One glutamate stands out at this site on IscA, a bacterial iron-binding protein. It sits in a strand, where it offers a binder both backbone hydrogen bonds and a negative charge. Our binder is a nanobody, with residues numbered sequentially along the chain rather than by an antibody scheme. All structures and binding effects here are computational predictions, not measurements.

Target sequence: MQGTTLPVQITERAVARIKQLLARRGKPDAYLRIGVRAGGCSGLEYVMQPEDAPRPNDLQFEHEGLRILIDPKSARILQGTTIDYTGELIGSGFRFHNPNAKRQCGCGTSFSL

Starting nanobody: QVQLVESGGGLVQAGGSLRLSCAASGRTSSLQSMGWFRQAQGKEREFVATIILGLGTTYYTNSVKGRFTISRDDATNTVYLQMNSLKPEDTAIYYCAAALIIRSKRPGEEKYYDYWGQGTQVTVSS

This is the structural model for those sequences.
């Protein structure tokens, strides 16, 4: 635990980039959904997208000015995951690393436990 | 709105144990965390422990780690503080608190809690 209640670690540059993207969409106050779903090359796929409102049972966090929604199942799966922004021009530029994953796809967008 | 009612306080000798309860009623589905603060006479109110209701993760101030345990009964919307190995310096009014949003940093800041109980006295004699 990095002295924080948030299940994931989001780097300063990832926070800054997320805020830029929300502002460019005209939605600087939108919620940010962070989660997982079935899919991808390794069976689980990271989800990070804007949302207008919480869903029932969402965990709701405030972190560095971001309003973050994570469902409890995703929170348990993602515990300890680092989210960084590398600035690569190809793809989204975000990188996800889950230290508990047994396998991670070379593309960095999916993993398995 | 939400109402919080503490119970279980009392007088106990040093080394003893007490279990505090906090029953939440009203629109409790919006609560994200519940916790305990305490205030000794003449001192500022201080954080003791909190639990994230949807995840079960717990956080404690350093002086109570290993001695106090916060837990939740999902069926009754009740949060407990099991206090073991009590010391005279644990003497305080203990307040239950609940929050609508989980703050990622400094979760023990009093200002982040939206609802408060009236407190229950715990007195630890030597």
């Amino acid at each position: 635990m990095q002295g924080t209640t948030l299940p994931v670690q989001i780097t300063e540059r990832a926070v800054a980039r997320i805020k830029q993207l929300l502002a460019r969409r005209g939605k600087p106050d939108a919620y940010l959904r962070i989660g997982v779903r079935a899919g991808g090359c390794s069976g689980l796929e990271y989800v990070m997208q804007p949302e207008d409102a919480p869903r029932p049972n969402d965990l709701q966090f405030e972190h560095e000015g971001l309003r973050i929604l994570i469902d409890p199942k995703s929170a348990r799966i993602l515990q300890g995951t680092t989210i960084d922004y590398t600035g690569e021009l190809i793809g989204s530029g975000f990188r996800f690393h889950n230290p508990n994953a047994k396998r991670q796809c070379g593309c960095g967008t999916s993993f398995s436990l | 709105q939400v109402q919080l009612v503490e119970s279980g306080g009392g007088l106990v000798q040093a080394g003893g144990s007490l279990r505090l309860s906090c029953a939440a009623s009203g629109r409790t589905s919006s609560l994200q965390s519940m916790g305990w603060f305490r205030q000794a006479q003449g001192k500022e109110r201080e954080f003791v422990a909190t639990i994230i209701l949807g995840l079960g993760t717990t956080y404690y101030t350093n002086s109570v780690k290993g001695r106090f345990t916060i837990s939740r009964d999902d069926a009754t919307n009740t949060v407990y503080l099991q206090m073991n190995s009590l010391k005279p310096e644990d003497t305080a009014i203990y307040y239950c608190a609940a929050a609508l949003i989980i703050r990622s940093k400094r979760p023990g800041e009093e200002k982040y809690y939206d609802y408060w109980g009236q407190g229950t006295q715990v007195t630890v004699s030597s």

The glutamate is the target's E62, in the strand running from L59 to H63. The site also takes in the N-terminal loop around T5 and a helical patch at P72, A75 and R76. The nanobody's CDR3 lies along the strand and the N-terminal loop, CDR1 meets the start of the strand, and CDR2 reaches the helix. Every replacement below is in the binder.

## Design 1: Y59Q

The binder's Y59, in CDR2, packs against target M1 and T5. The Y59Q variant, modelled in complex with the target, is seemingly a stronger binder than the starting design. Glutamine only grazes target Q2 through T5, so the contacts do not explain the gain, though a flexible polar side chain may suit this largely polar loop. Y59Q is carried forward.

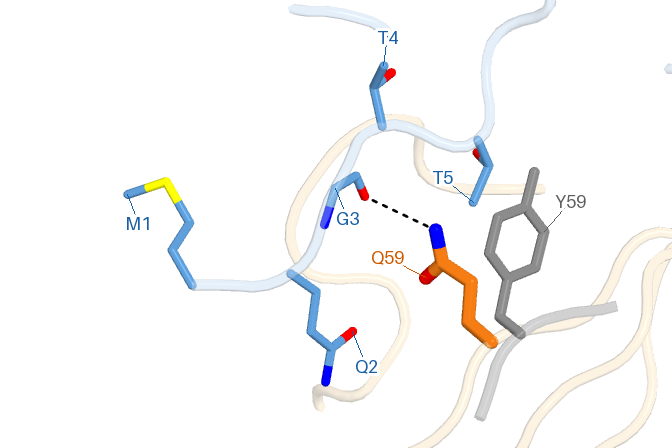
Y59Q beside target M1 through T5, with the old side chain gray, the new one orange and target residues blue. Here and below, any dashes link polar atoms that lie close in one sampled model; only those that persist from model to model count as bonds in the text.

## Design 2: L55V

The binder's L55, in CDR2, rests against target L59, A75 and R76. With L55V in place, the binder is predicted to fall far short of the best design so far. The model finds no reliable binding arrangement. Valine is also hydrophobic, but it is shorter and branches next to the backbone, so it probably cannot fill the same space. Leucine stays.

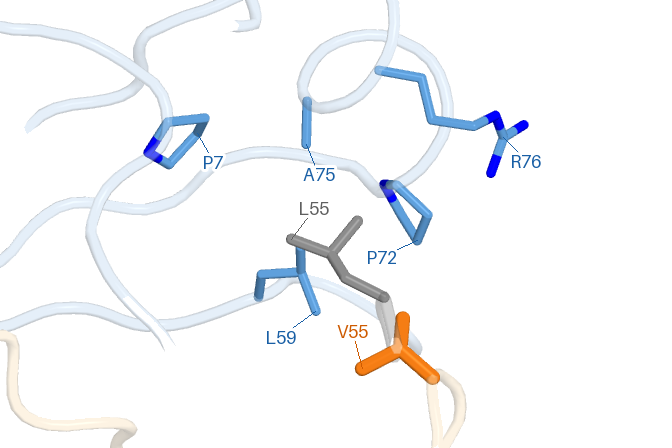
L55V with target L59, P72, A75 and R76.

## Design 3: K105D/R106Y

In CDR3, K105 forms a salt bridge with target E64, while R106 just brushes target Q2. Variant K105D/R106Y has far lower predicted affinity than the best design so far, and its placement is uncertain. Aspartate would put a negative charge near E64, a plausible source of repulsion, but the tyrosine may also contribute. Neither is kept.

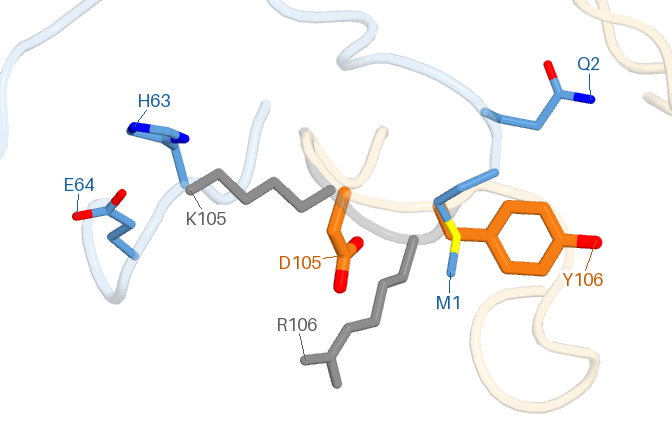
K105D/R106Y with target M1, Q2, H63 and E64.

## Design 4: L55N/G108M

The binder's L55 lies on target L59, A75 and R76, and G108, in CDR3, has no consistent contact. The modelled L55N/G108M variant is seemingly a much weaker binder than the best design so far. No trustworthy complex emerges. Polar asparagine probably suits the nonpolar patch poorly, although losing glycine's flexibility could matter too. Both are dropped.

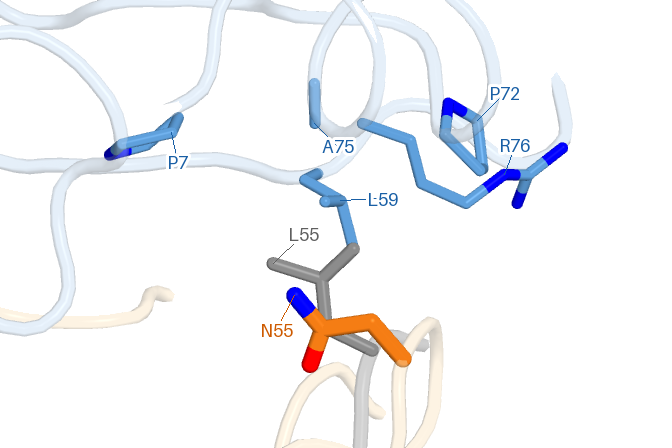
L55N with target L59, P72, A75 and R76.

## Design 5: I52T/S104L

In CDR2, I52 lightly touches target T5, L59 and F61. In CDR3, S104 hydrogen-bonds with the backbone of target T4, T5 and E62, and both packs against and hydrogen-bonds to H63. With I52T/S104L in place, the binder is expected to underperform the best design so far by a wide margin. It cannot be placed with confidence. Leucine lacks serine's hydroxyl and may crowd this junction, but its effect cannot be separated from that of I52T. Neither is retained.

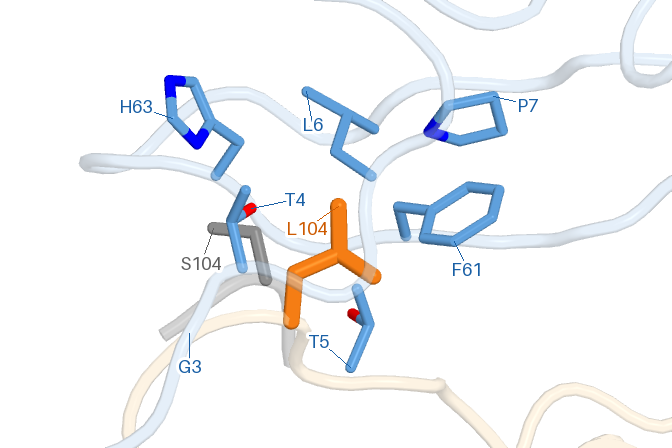
S104L, laid onto the earlier design's pose, with target T4, T5, F61 and H63.

## Design 6: Q32N

The binder's Q32, in CDR1, hydrogen-bonds to the backbone of target D58 and Q60 and packs against L59 and Q60. For variant Q32N, computed affinity is far below that of the best design so far, with no dependable binding arrangement. Asparagine keeps the amide but is one methylene shorter, which suggests that reach matters here. Glutamine stays.

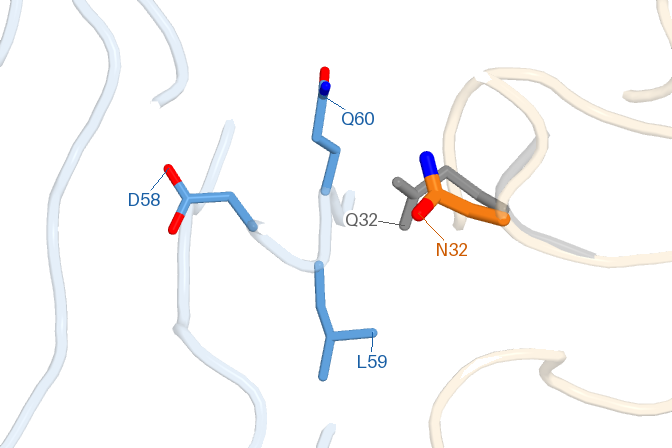
Q32N, laid onto the earlier design's pose, with target D58, L59 and Q60.

## Design 7: G54Y

The backbone of G54, in CDR2, hydrogen-bonds to target R76. In the modelled complex, G54Y is seemingly a weaker binder than the best design so far. Tyrosine keeps that bond and adds packing against target L59, so the contacts alone do not account for the loss. The ring may be too bulky for this spot, and it is set aside.

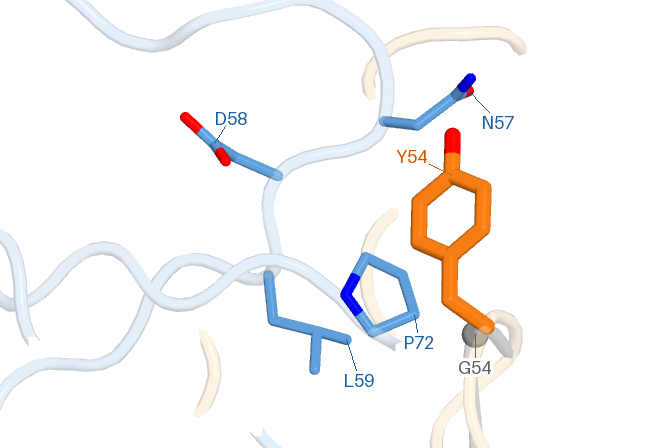
G54Y with target N57, D58, L59 and P72.

## Design 8: Q32N/Q59Y

The binder's Q32 bonds to the backbone of target D58 and Q60, while its Q59 skims target Q2 through T5. With Q32N/Q59Y in place, the binder is predicted to do far worse than the best design so far. The model settles on no convincing complex. Q32N alone has the same effect, so we learn little about restoring tyrosine. Both glutamines remain.

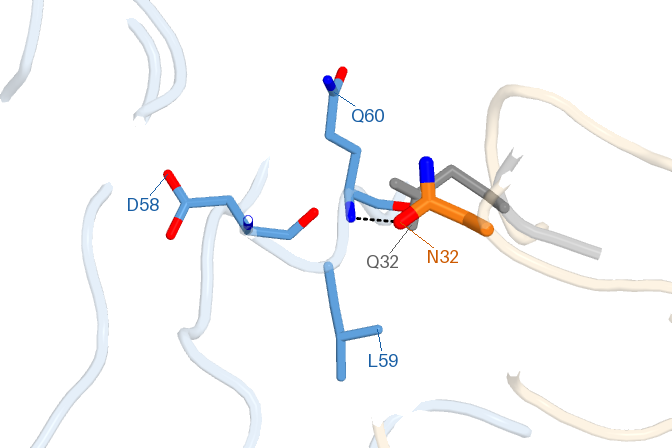
Q32N with target D58, L59 and Q60.

## Design 9: P107A/G108L

In CDR3, P107 packs against target T5, and G108 has no regular partner. Variant P107A/G108L has much lower predicted affinity than the best design so far, and its position on the target is unresolved. Proline restricts the backbone and glycine permits unusual angles, so replacing both may reshape the loop. Either could be responsible, and the pair is discarded.

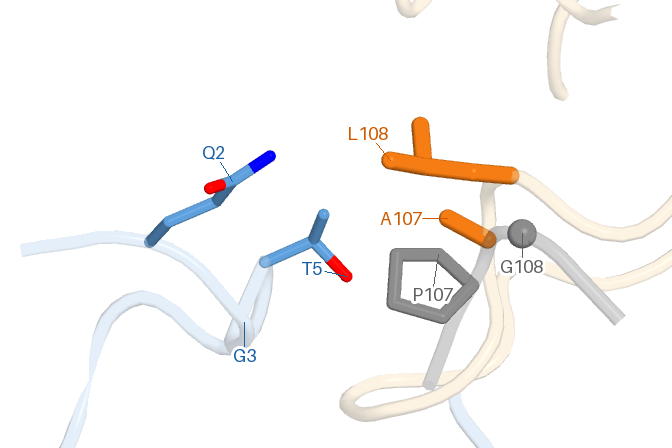
P107A/G108L with target Q2, G3 and T5.

## Design 10: K105R/P107W

The binder's K105 pairs with target E64, and its P107 leans on target T5. Modelled with the target, K105R/P107W is seemingly a far stronger binder than the best design so far. Arginine preserves the salt bridge and adds packing against target M1. Tryptophan spreads over target Q2, G3 and T5 and hydrogen-bonds to the G3 backbone. Its broad ring and NH donor plausibly suit an exposed loop, though the credit cannot be divided between the replacements. Both are carried forward.

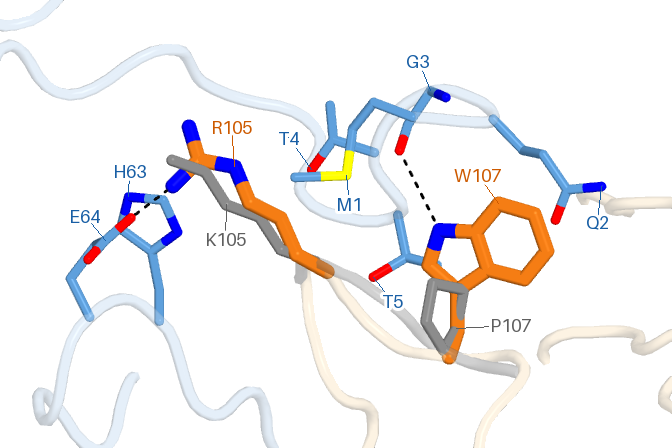
K105R/P107W with target M1 through T5 and E64.

## Design 11: R105P/W107P

The binder's R105 now engages target M1 and E64, and W107 covers target Q2, G3 and T5. With R105P/W107P in place, the binder is expected to trail the best design so far badly. No reliable complex is found. Earlier designs accommodate P107, so suspicion falls on P105, which removes the charge and constrains the backbone, although losing tryptophan may add to the cost. R105 and W107 stay.

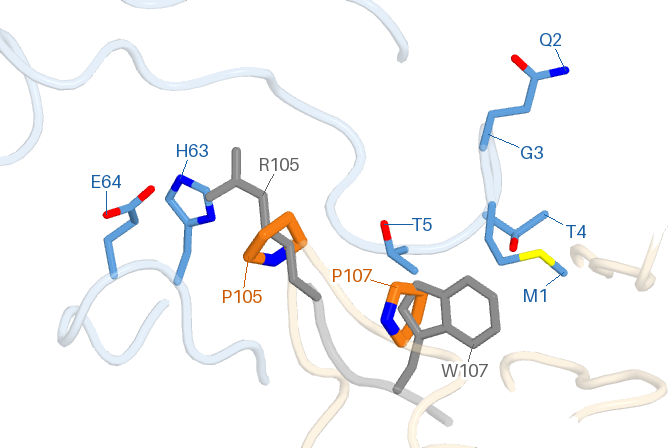
R105P/W107P with target M1 through T5 and E64.

## Design 12: G54L

In the best design so far, G54 makes only glancing contact with target L59, P72 and R76. Variant G54L has far lower computed affinity than that design. Leucine packs against target L59, while the binder's R105 loses its salt bridge to E64 and gains contact with T4. This distant change suggests that bulk here shifts the binder, though size alone does not explain why leucine costs more than tyrosine did. G54L is dropped.

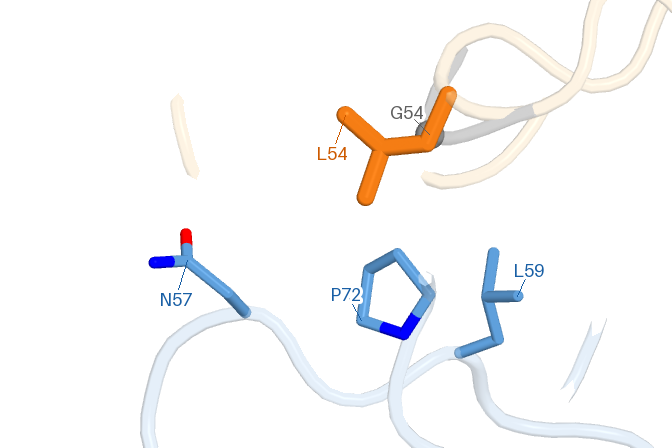
G54L with target N57, L59 and P72.

## Design 13: I101Y

The binder's I101, in CDR3, packs against target F61 and E62. The I101Y variant, in the modelled complex, is seemingly a much weaker binder than the best design so far. Tyrosine lies against target Q60 instead, and the binder's I102 picks up target L59. The ring probably fits poorly where isoleucine sat and disturbs packing along the strand. Isoleucine stays.

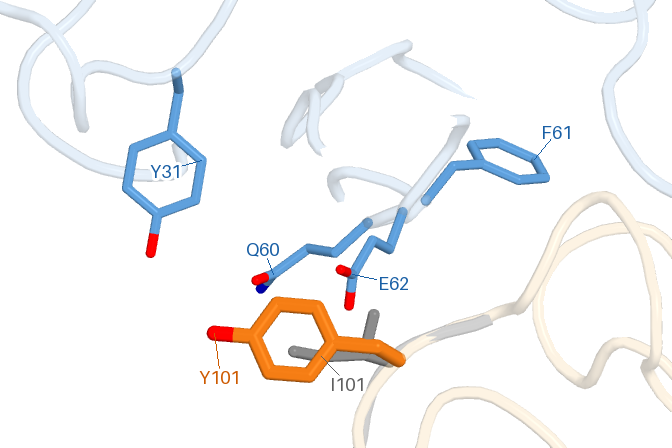
I101Y with target Q60, F61 and E62.

## Design 14: L55I

The binder's L55 still contacts target L59, A75 and R76. With L55I in place, the binder is predicted to underperform the best design so far. Isoleucine keeps L59 and A75 but trades R76 for P72, and the binder's W107 gains target M1. Since these side chains are isomers, the patch seems to care about shape as well as hydrophobicity. Leucine is retained.

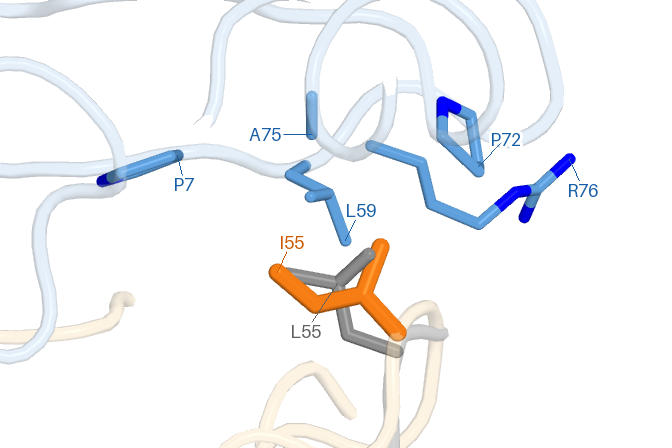
L55I with target L59, P72, A75 and R76.

## Design 15: G54A/E110S

The binder's G54 grazes target L59, P72 and R76, and E110, in CDR3, makes no lasting contact. Variant G54A/E110S has higher predicted affinity than the best design so far. Alanine packs against target L59 and its backbone hydrogen-bonds to R76, while the binder's L55 adds target P72. A methyl group may fit where larger groups do not. S110 has no steady contact either, but removing a negative charge could help indirectly, so neither replacement earns sole credit. Both are carried forward.

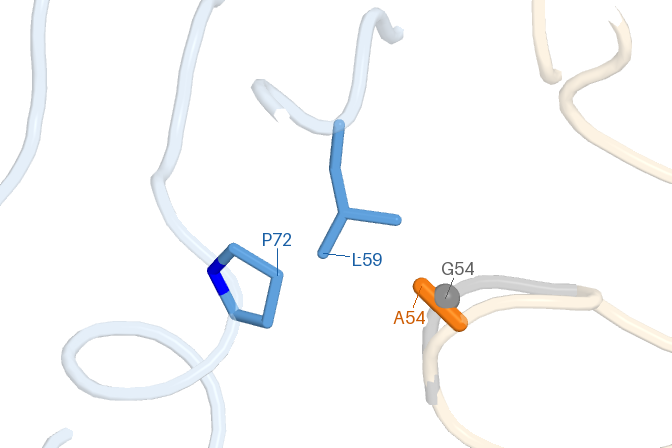
G54A with target L59 and P72.

## Design 16: Q59Y/S104L

The binder's Q59 now hydrogen-bonds to the backbone of target T4, and S104 bonds with target T4, T5, E62 and H63. The modelled Q59Y/S104L variant is seemingly a far weaker binder than the best design so far, and has no credible placement. Both designs containing S104L fare this way, which points toward the serine, but it is never replaced alone, and Q59Y may forfeit the bond to T4. Neither is kept.

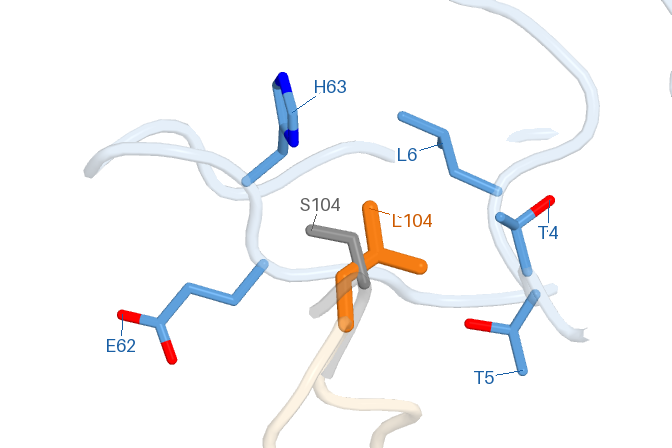
S104L with target T4, T5, E62 and H63.

## What the target wants

The overall best is design 15, which carries G54A/Y59Q/K105R/P107W/E110S. Its interface is modelled with confidence, and it is predicted to bind far better than the starting nanobody.

Final sequence: QVQLVESGGGLVQAGGSLRLSCAASGRTSSLQSMGWFRQAQGKEREFVATIILALGTTQYTNSVKGRFTISRDDATNTVYLQMNSLKPEDTAIYYCAAALIIRSRRWGESKYYDYWGQGTQVTVSS

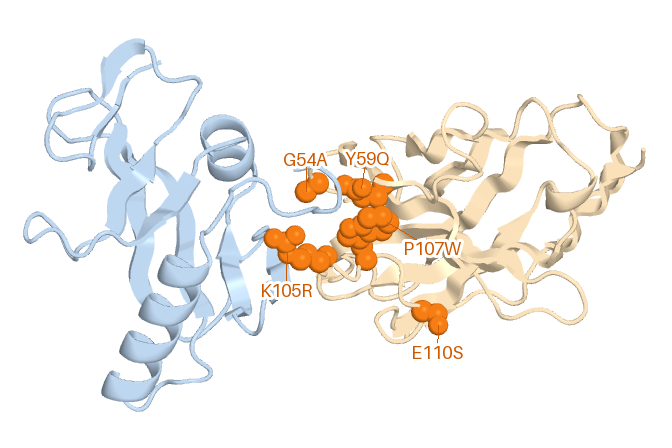
The whole final complex, with the target pale blue, the binder pale orange and side chains that differ from the start as orange spheres.

The predictions favor a CDR3 that pairs with the target strand through backbone hydrogen bonds, from I102 to target Q60 and E62 and from S104 to E62. Aliphatic I101 and I102, joined by I52, cover target F61. Small, polar S104 links the strand to the N-terminal loop, and positive charges at binder positions 103 and 105 meet target E62 and E64.

Around that core, they favor glutamine at binder position 32 to reach the target backbone, and leucine at 55 between strand and helix. The N-terminal loop is best served by glutamine at 59 and tryptophan at 107, the latter tested only with R105. Position 54 favors a small residue, with alanine tested only alongside S110.

The models argue against shortening Q32, reshaping L55, adding bulk at 54 and putting tyrosine at 101. Less certainly, because these replacements come in pairs, they also disfavor leucine at 104, aspartate or proline at 105, and large side chains at 108.